# Fitting a nanobody to a surface antigen domain from Gallaecimonas

This site asks a binder to handle several kinds of chemistry at once. Its strands place valine and leucine beside arginine, whose side chain offers both a positive charge and a flat surface to lie against, while a nearby loop presents polar groups. The target is a surface antigen domain-containing protein from Gallaecimonas, possibly a single domain of it.

Target sequence: MQPKTMTPQNQAICAQSLALTKALQRLASQGVQILAAETGNTRPVITVLRPGKKLACEAVSVSCRANGRLTNKKVARYGGCLVQWQEERA

Starting nanobody (VHH): QVQLQESGGGLVQAGGSLRLSCAASERTFSNYNVGWFRQAPGREREFLAQINSDGTEEYYAESVKDRTTISRDNAKNTVYLEMNNLNADDTGIYFCAAGSDDIGIFPGDYDYWGQGTQVTVSS

Here is the predicted structure of the unmutated complex.
Amino acid sequence: MQPKTMTPQNQAICAQSLALTKALQRLASQGVQILAAETGNTRPVITVLRPGKKLACEAVSVSCRANGRLTNKKVARYGGCLVQWQEERA
Amino acid sequence: QVQLQESGGGLVQAGGSLRLSCAASERTFSNYNVGWFRQAPGREREFLAQINSDGTEEYYAESVKDRTTISRDNAKNTVYLEMNNLNADDTGIYFCAAGSDDIGIFPGDYDYWGQGTQVTVSS
């Protein structure tokens, strides 16, 4: 069997998976609880329960409106991935 | 390739409102997520809002969320930004941008940019 040349889409997904694996290992080693991880349109997205100190300092706050509801979240870049978590509210 | 054109800028009095439009002729525009940014002289482009391709999710910068609305009409191939209660700090060049990132809050998250429209807020 001969290996086939990877399509550009498969190359992009594979590159995201590599970046994702590395980022997840680093976050886990820091004690961050990872809730979800997925490849995205252009970069992986990692959802965490609570970030470490460095991520918290670099995060950008955004409000998201979906289904008529407005929720707040934090977003940060990390290792070629996007890391997100919900802001706690009273 | 998508070519974007902003319109609706100009001189606005403090306390007033602006309504900007971002239009493209290419029907593929409706497949993109669209963001609005602004840039004051000597400063970096600041994220304001993003709307996804089908208009079901909207993201807003915290600093403007209470007075800003992003919307789109895919039949007209146009995205709108409305901002109320303007002040002098809102003066700058406003840009629309199109890209594929689900949450595009950085300028580098976008592939296509308009040329910008100037908004000047006077007292």

Both chains are numbered sequentially, without an antibody numbering scheme. All structures and changes in binding described here come from computation, not experiment.

At the start, the binder's CDR2 and adjoining framework run along the target strand from S61 to R65. CDR3 reaches the target's N41 to R43 loop and the surface around V60, V75, R77 and L82.

## Trial 1: D to W at position 109

Binder D109, in CDR3, forms salt bridges with target R43 and R77. Substituting tryptophan is predicted to strengthen binding, and the change is carried forward. W109 lies against both arginines and reaches target L82. A broad ring that covers arginine and leucine together probably gains more than an exposed ion pair, which must compete with water.

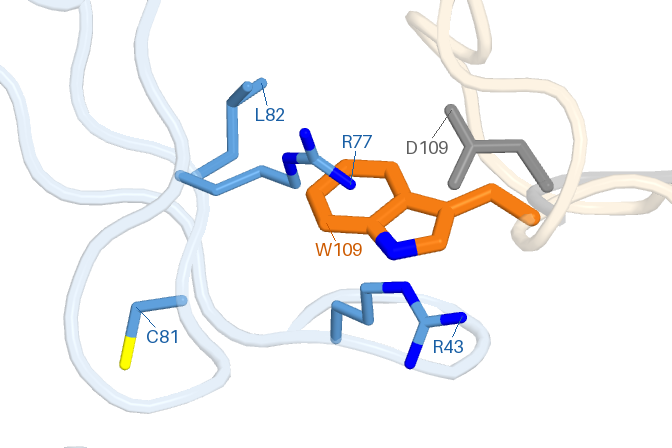
D to W at position 109 near target R43, R77 and L82, with the old side chain gray, the new one orange and target residues blue. The close-ups each come from a single predicted structure, whose polar contacts are dashed; the description keeps to bonds found in a majority of the models.

## Trial 2: E to Y at position 58, Y to L at position 59

In CDR2, E58 meets target R65 through a salt bridge and a backbone hydrogen bond, while Y59 rests on target C64. The modelled interface deteriorates, so both substitutions are dropped. Y58 keeps the backbone bond and L59 still touches C64, but the salt bridge is gone. Either the lost charge or the smaller side chain at 59 could be responsible.

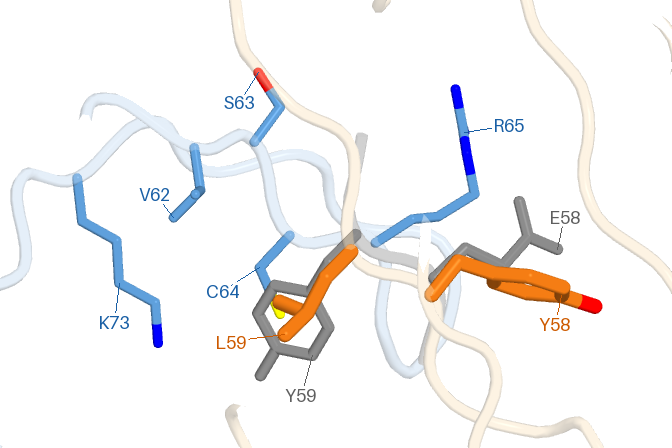
The substitutions at 58 and 59, with target C64, R65 and K73.

## Trial 3: I to V at position 105, W to I at position 109

CDR3 residue I105 touches target V62, and W109 covers target R43, R77 and L82. The pair is expected to reduce affinity and is not kept. Although V105 reaches target V60, V62 and V75, I109 only grazes R43 and L82. Losing the ring is the likelier cause, suggesting that hydrophobicity alone is insufficient at 109.

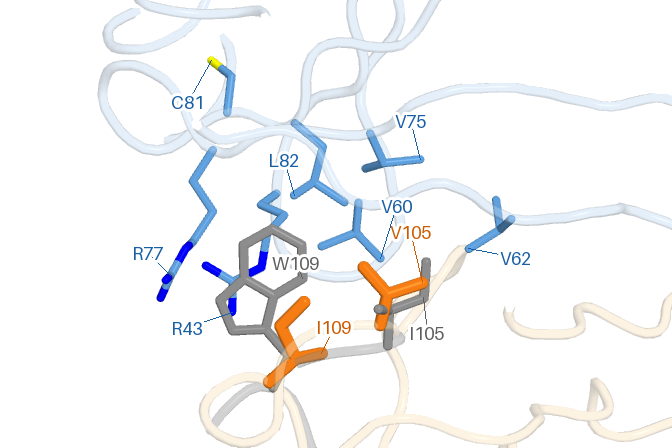
The substitutions at 105 and 109, with target R43, V60, V62, V75, R77 and L82.

## Trial 4: D to S at position 101

Binder D101, in CDR3, hydrogen-bonds to target T42 and forms a salt bridge with R43. Serine is predicted to weaken binding, so aspartate stays. S101 hydrogen-bonds to R43, and binder D102 gains bonds to target N41, but these neutral interactions apparently do not replace a negative charge beside the arginine.

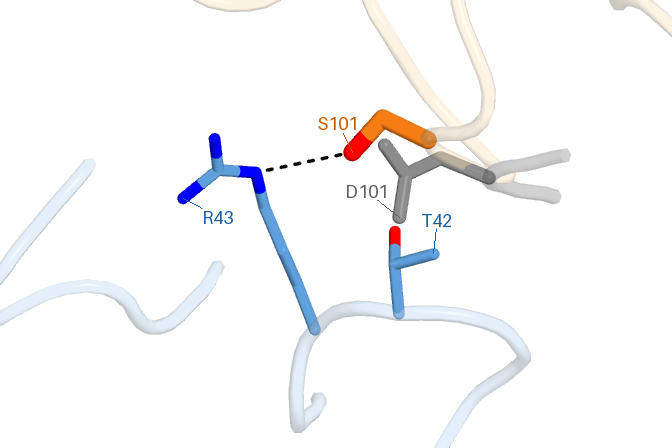
D to S at position 101, with target T42 and R43.

## Trial 5: Y to W at position 59, F to Y at position 106

Binder Y59 contacts target C64, while F106, in CDR3, sits against target V60 and R77. The modelled interface improves, and both substitutions join the best design so far. W59 spans target V62, C64 and K73. Y106 stays against R77 and adds a hydrogen bond to its backbone. Wider coverage and the new hydroxyl are both plausible contributors.

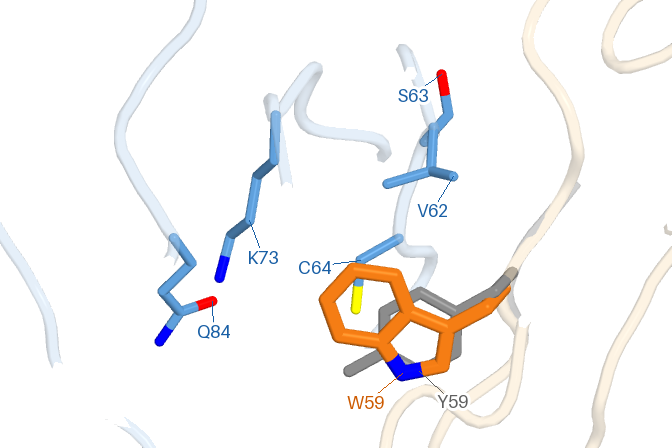
Y to W at position 59, with target V62, C64 and K73.

## Trial 6: Y to K at position 106

Binder Y106 lies along target R77 and bonds to its backbone. With lysine there, predicted binding weakens sharply, and tyrosine is retained. K106 loses both interactions and merely brushes target V60. A flexible, positive side chain is probably a poor replacement for a ring beside arginine.

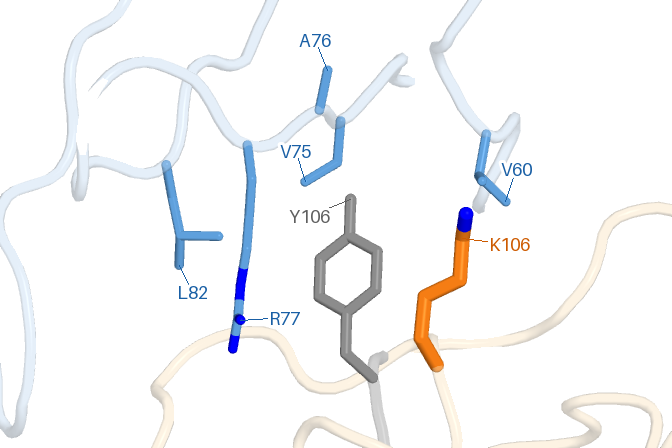
Y to K at position 106, with target V60, V75 and R77.

## Trial 7: I to V at position 105, Y to Q at position 106

Binder I105 now touches target V60 and V75, next to the pairing of Y106 with target R77. These substitutions are expected to reduce affinity greatly and are discarded. V105 contacts all of V60, V62 and V75, whereas Q106 scarcely reaches R77. That points toward the missing ring, though neither change is tested alone.

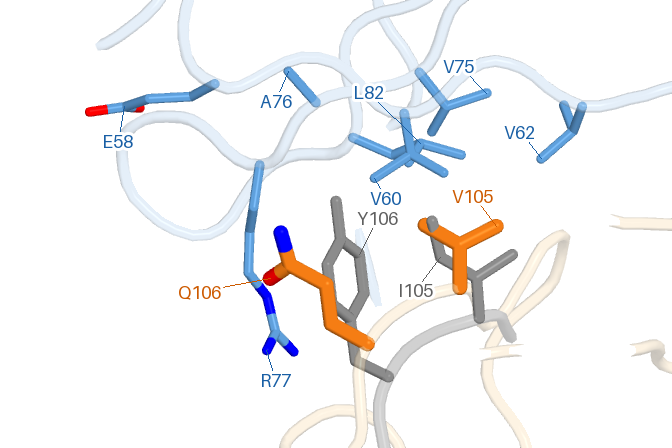
The substitutions at 105 and 106, with target V60, V62, V75 and R77.

## Trial 8: S to F at position 100, D to K at position 101

In CDR3, the backbone of S100 bonds to target N41, while D101 engages target T42 and R43. The modelled interface deteriorates badly, and neither change survives. F100 leans on T42 without the N41 bond, and K101 brings positive charge close to R43. Repulsion in place of a salt bridge likely accounts for part of the loss.

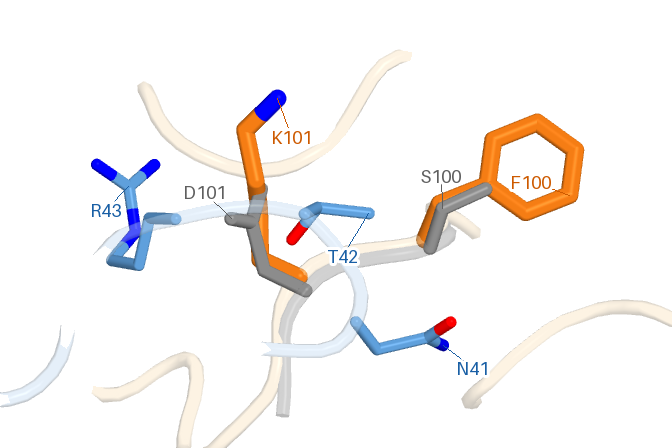
The substitutions at 100 and 101, with target N41, T42 and R43.

## Trial 9: Y to H at position 106, W to Y at position 109

Binder Y106 and W109 both contact target R77, with W109 also covering R43 and L82. The smaller rings are predicted to weaken binding substantially and are rejected. Yet H106 still touches and hydrogen-bonds to R77, and Y109 keeps the same partners. The bond to the R77 backbone and binder I103's contact with L82 disappear, but the contacts explain little of so large a loss.

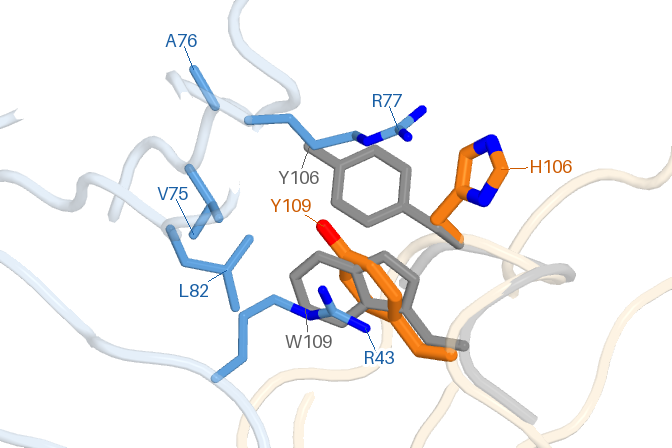
The substitutions at 106 and 109, with target R43, R77 and L82.

## Trial 10: N to S at position 33, D to G at position 54

Neither N33 in CDR1 nor D54 in CDR2 has a lasting contact with the target. The substitutions are expected to enhance affinity, and both are carried forward. The new residues also make no lasting contact, but CDR3 rearranges its bonds. Binder S100 now bonds to target T42, and D101 gives up contacts with T42 and R43 while its backbone bonds to N41. An indirect effect on loop shape is possible, though the contacts do not establish a cause.

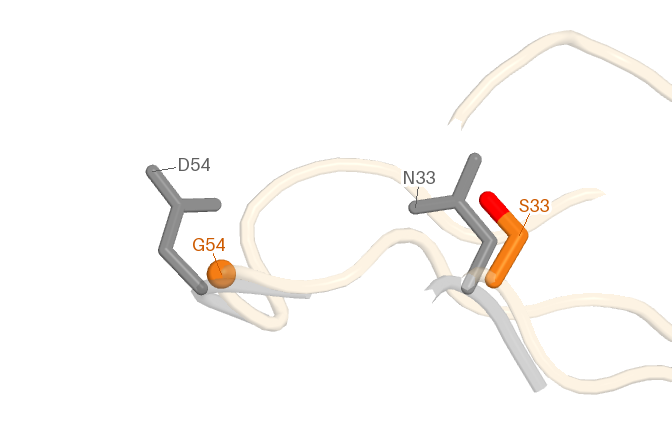
The substitutions at 33 and 54, with no target residue near enough to draw.

## Trial 11: E to K at position 58, Y to W at position 106

Binder E58 pairs with the charge of target R65, and Y106 bonds to the backbone of target R77. Expected affinity falls, leaving the best design so far unchanged. K58 keeps only its backbone bond. W106 spreads over target V75, A76, R77 and L82 but loses the hydrogen bond. The charge reversal could be masking a useful ring, so tryptophan at 106 remains unresolved.

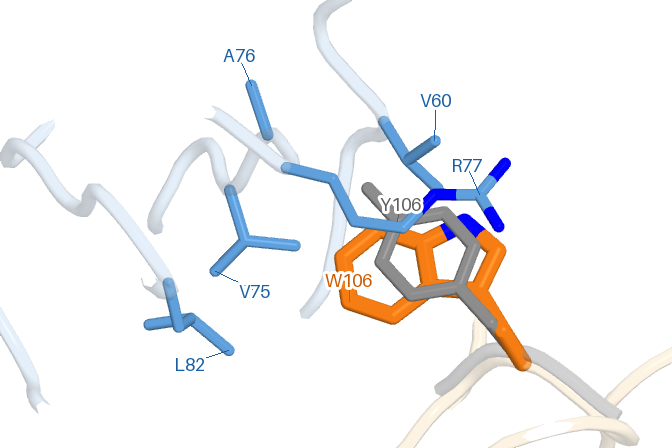
Y to W at position 106, with target V75, A76, R77 and L82.

## Trial 12: E to L at position 58, Y to I at position 106

Aliphatic side chains replace binder E58 and Y106, the partners of target R65 and R77. This is predicted to weaken binding and is set aside. L58 retains the backbone bond and contact with R65, without a salt bridge. I106 only skims target V60, V75 and R77. Each position loses a polar interaction, and either loss may matter.

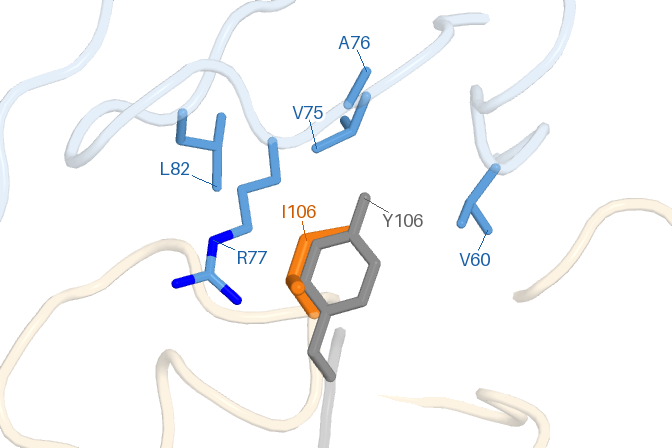
Y to I at position 106, with target V60, V75 and R77.

## Trial 13: W to Y at position 59, W to D at position 109

Binder W59 covers target V62, C64 and K73, and W109 covers R43, R77 and L82. Restoring the starting residues makes the modelled interface deteriorate markedly, so the tryptophans stay. Y59 touches only C64, while D109 recovers its salt bridges but leaves L82. As in trial 1, charge at 109 seems worth less than broad coverage.

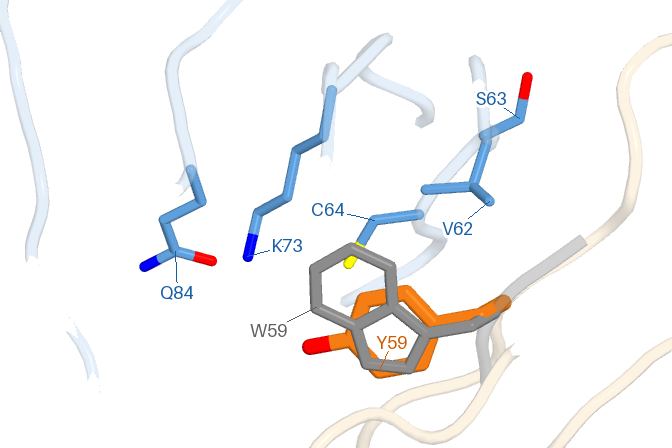
W to Y at position 59, with target V62, C64 and K73.

## Trial 14: S to D at position 100, D to A at position 101

Binder S100 bonds to target T42, and the backbone of D101 to target N41. A large drop in affinity is expected, and the pair is dropped. D100 and A101 make only glancing contact with the loop, and binder D102 loses its hold on T42 and R43. Shifting the aspartate by one position appears to disturb a closely fitted hydrogen-bond network.

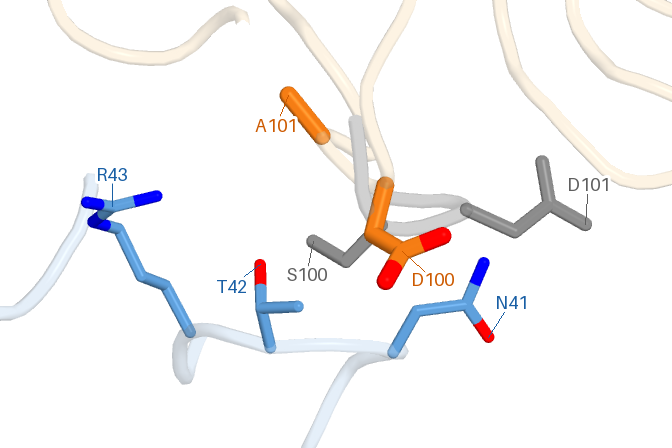
The substitutions at 100 and 101, with target N41, T42 and R43.

## Trial 15: S to T at position 100, Y to T at position 106

Binder S100 and Y106 hydrogen-bond to target T42 and R77, respectively. Threonine at both is predicted to weaken binding considerably and is not adopted. Both bonds vanish, leaving only faint contacts. Although threonine retains a hydroxyl, it is probably too short at 106, and its branching may fit poorly at 100.

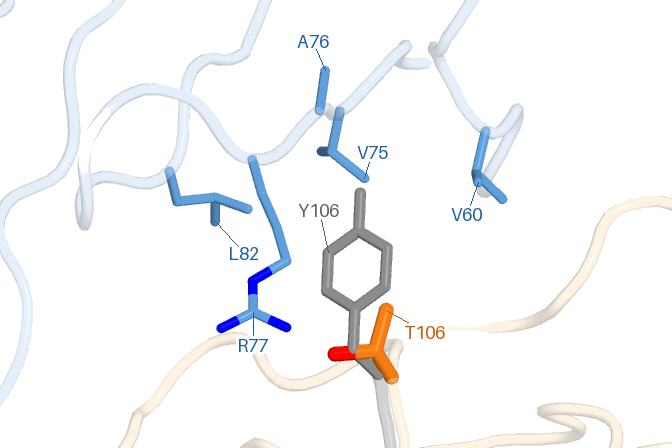
Y to T at position 106, with target V60, V75 and R77.

## Trial 16: E to Y at position 57, Y to P at position 106

E57, in CDR2, lightly touches target R65 and A66, while Y106 rests along target R77. The modelled interface deteriorates severely, and the substitutions are discarded. No reliable binding arrangement emerges, so new contacts cannot be assigned. Proline removes the aromatic ring and may distort CDR3, but a role for Y57 cannot be excluded.

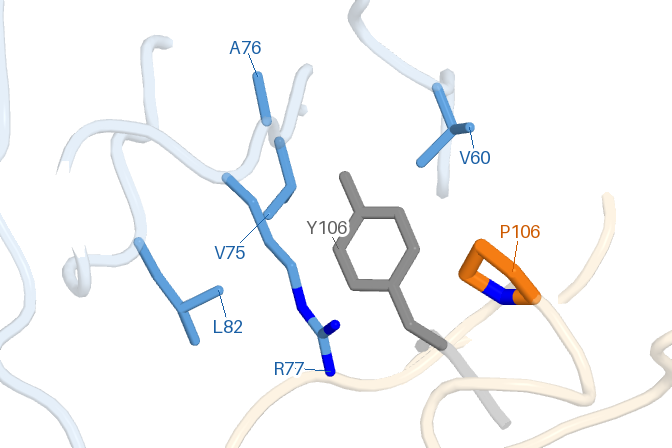
Y to P at position 106, with target V60, V75 and R77.

## Trial 17: W to Y at position 59, Y to F at position 106

Binder W59 spans target V62, C64 and K73, and Y106 bonds to the target R77 backbone. Reversing trial 5 is expected to reduce affinity, so neither change is kept. Y59 retreats to C64, and F106 touches R77 without the hydrogen bond. Framework bonds to target S61 and N72 also disappear. This supports W59 and Y106 as a pair without separating their contributions.

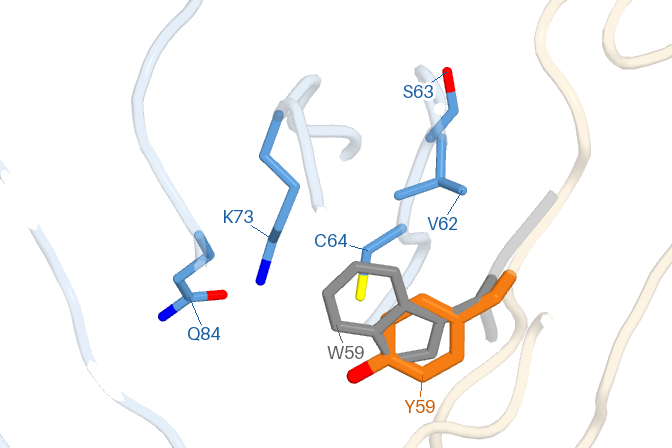
W to Y at position 59, with target V62, C64 and K73.

## What the predictions favor at this site

The best design overall comes from trial 10 and carries S33, G54, W59, Y106 and W109. Its interface is modelled with confidence, and it is predicted to bind far more strongly than the starting nanobody.

Final sequence: QVQLQESGGGLVQAGGSLRLSCAASERTFSNYSVGWFRQAPGREREFLAQINSGGTEEWYAESVKDRTTISRDNAKNTVYLEMNNLNADDTGIYFCAAGSDDIGIYPGWYDYWGQGTQVTVSS

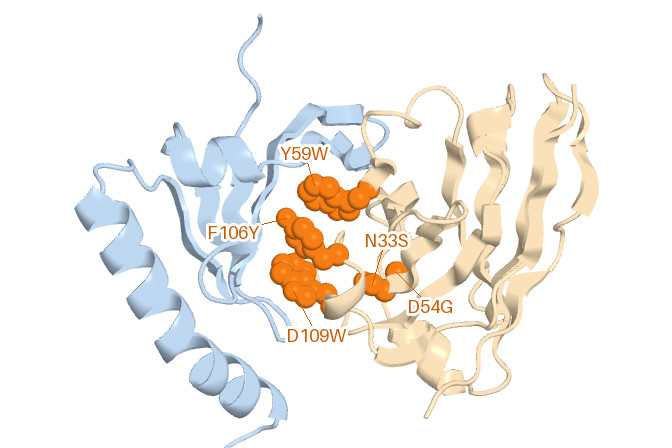
The final complex, with the target pale blue, the binder pale orange and side chains that differ from the start as orange spheres.

The predictions favor large aromatic side chains on the target's strands: tryptophan at binder position 109 across R43, R77 and L82, tyrosine at 106 against R77 and its backbone, and tryptophan at 59 over V62, C64 and K73. Binder I103 and I105 supply aliphatic contact with target L82 and the valines.

Elsewhere they favor polar complementarity. Binder E58 pairs with target R65, framework residues Y60, E62 and K65 help secure the same strand, and S100, D101 and D102 engage the target's N41 to R43 loop. Small residues at 33 and 54 are favored as a pair, for reasons that remain unclear.

The changes to avoid, on these predictions, are nonaromatic residues at 106 or 109, smaller rings at both together, loss of the acid at 58 or 101, and positive charge beside the target's arginines. Of these, only aspartate at 109, serine at 101 and lysine at 106 are assessed through single substitutions, so the rest of this advice is less certain.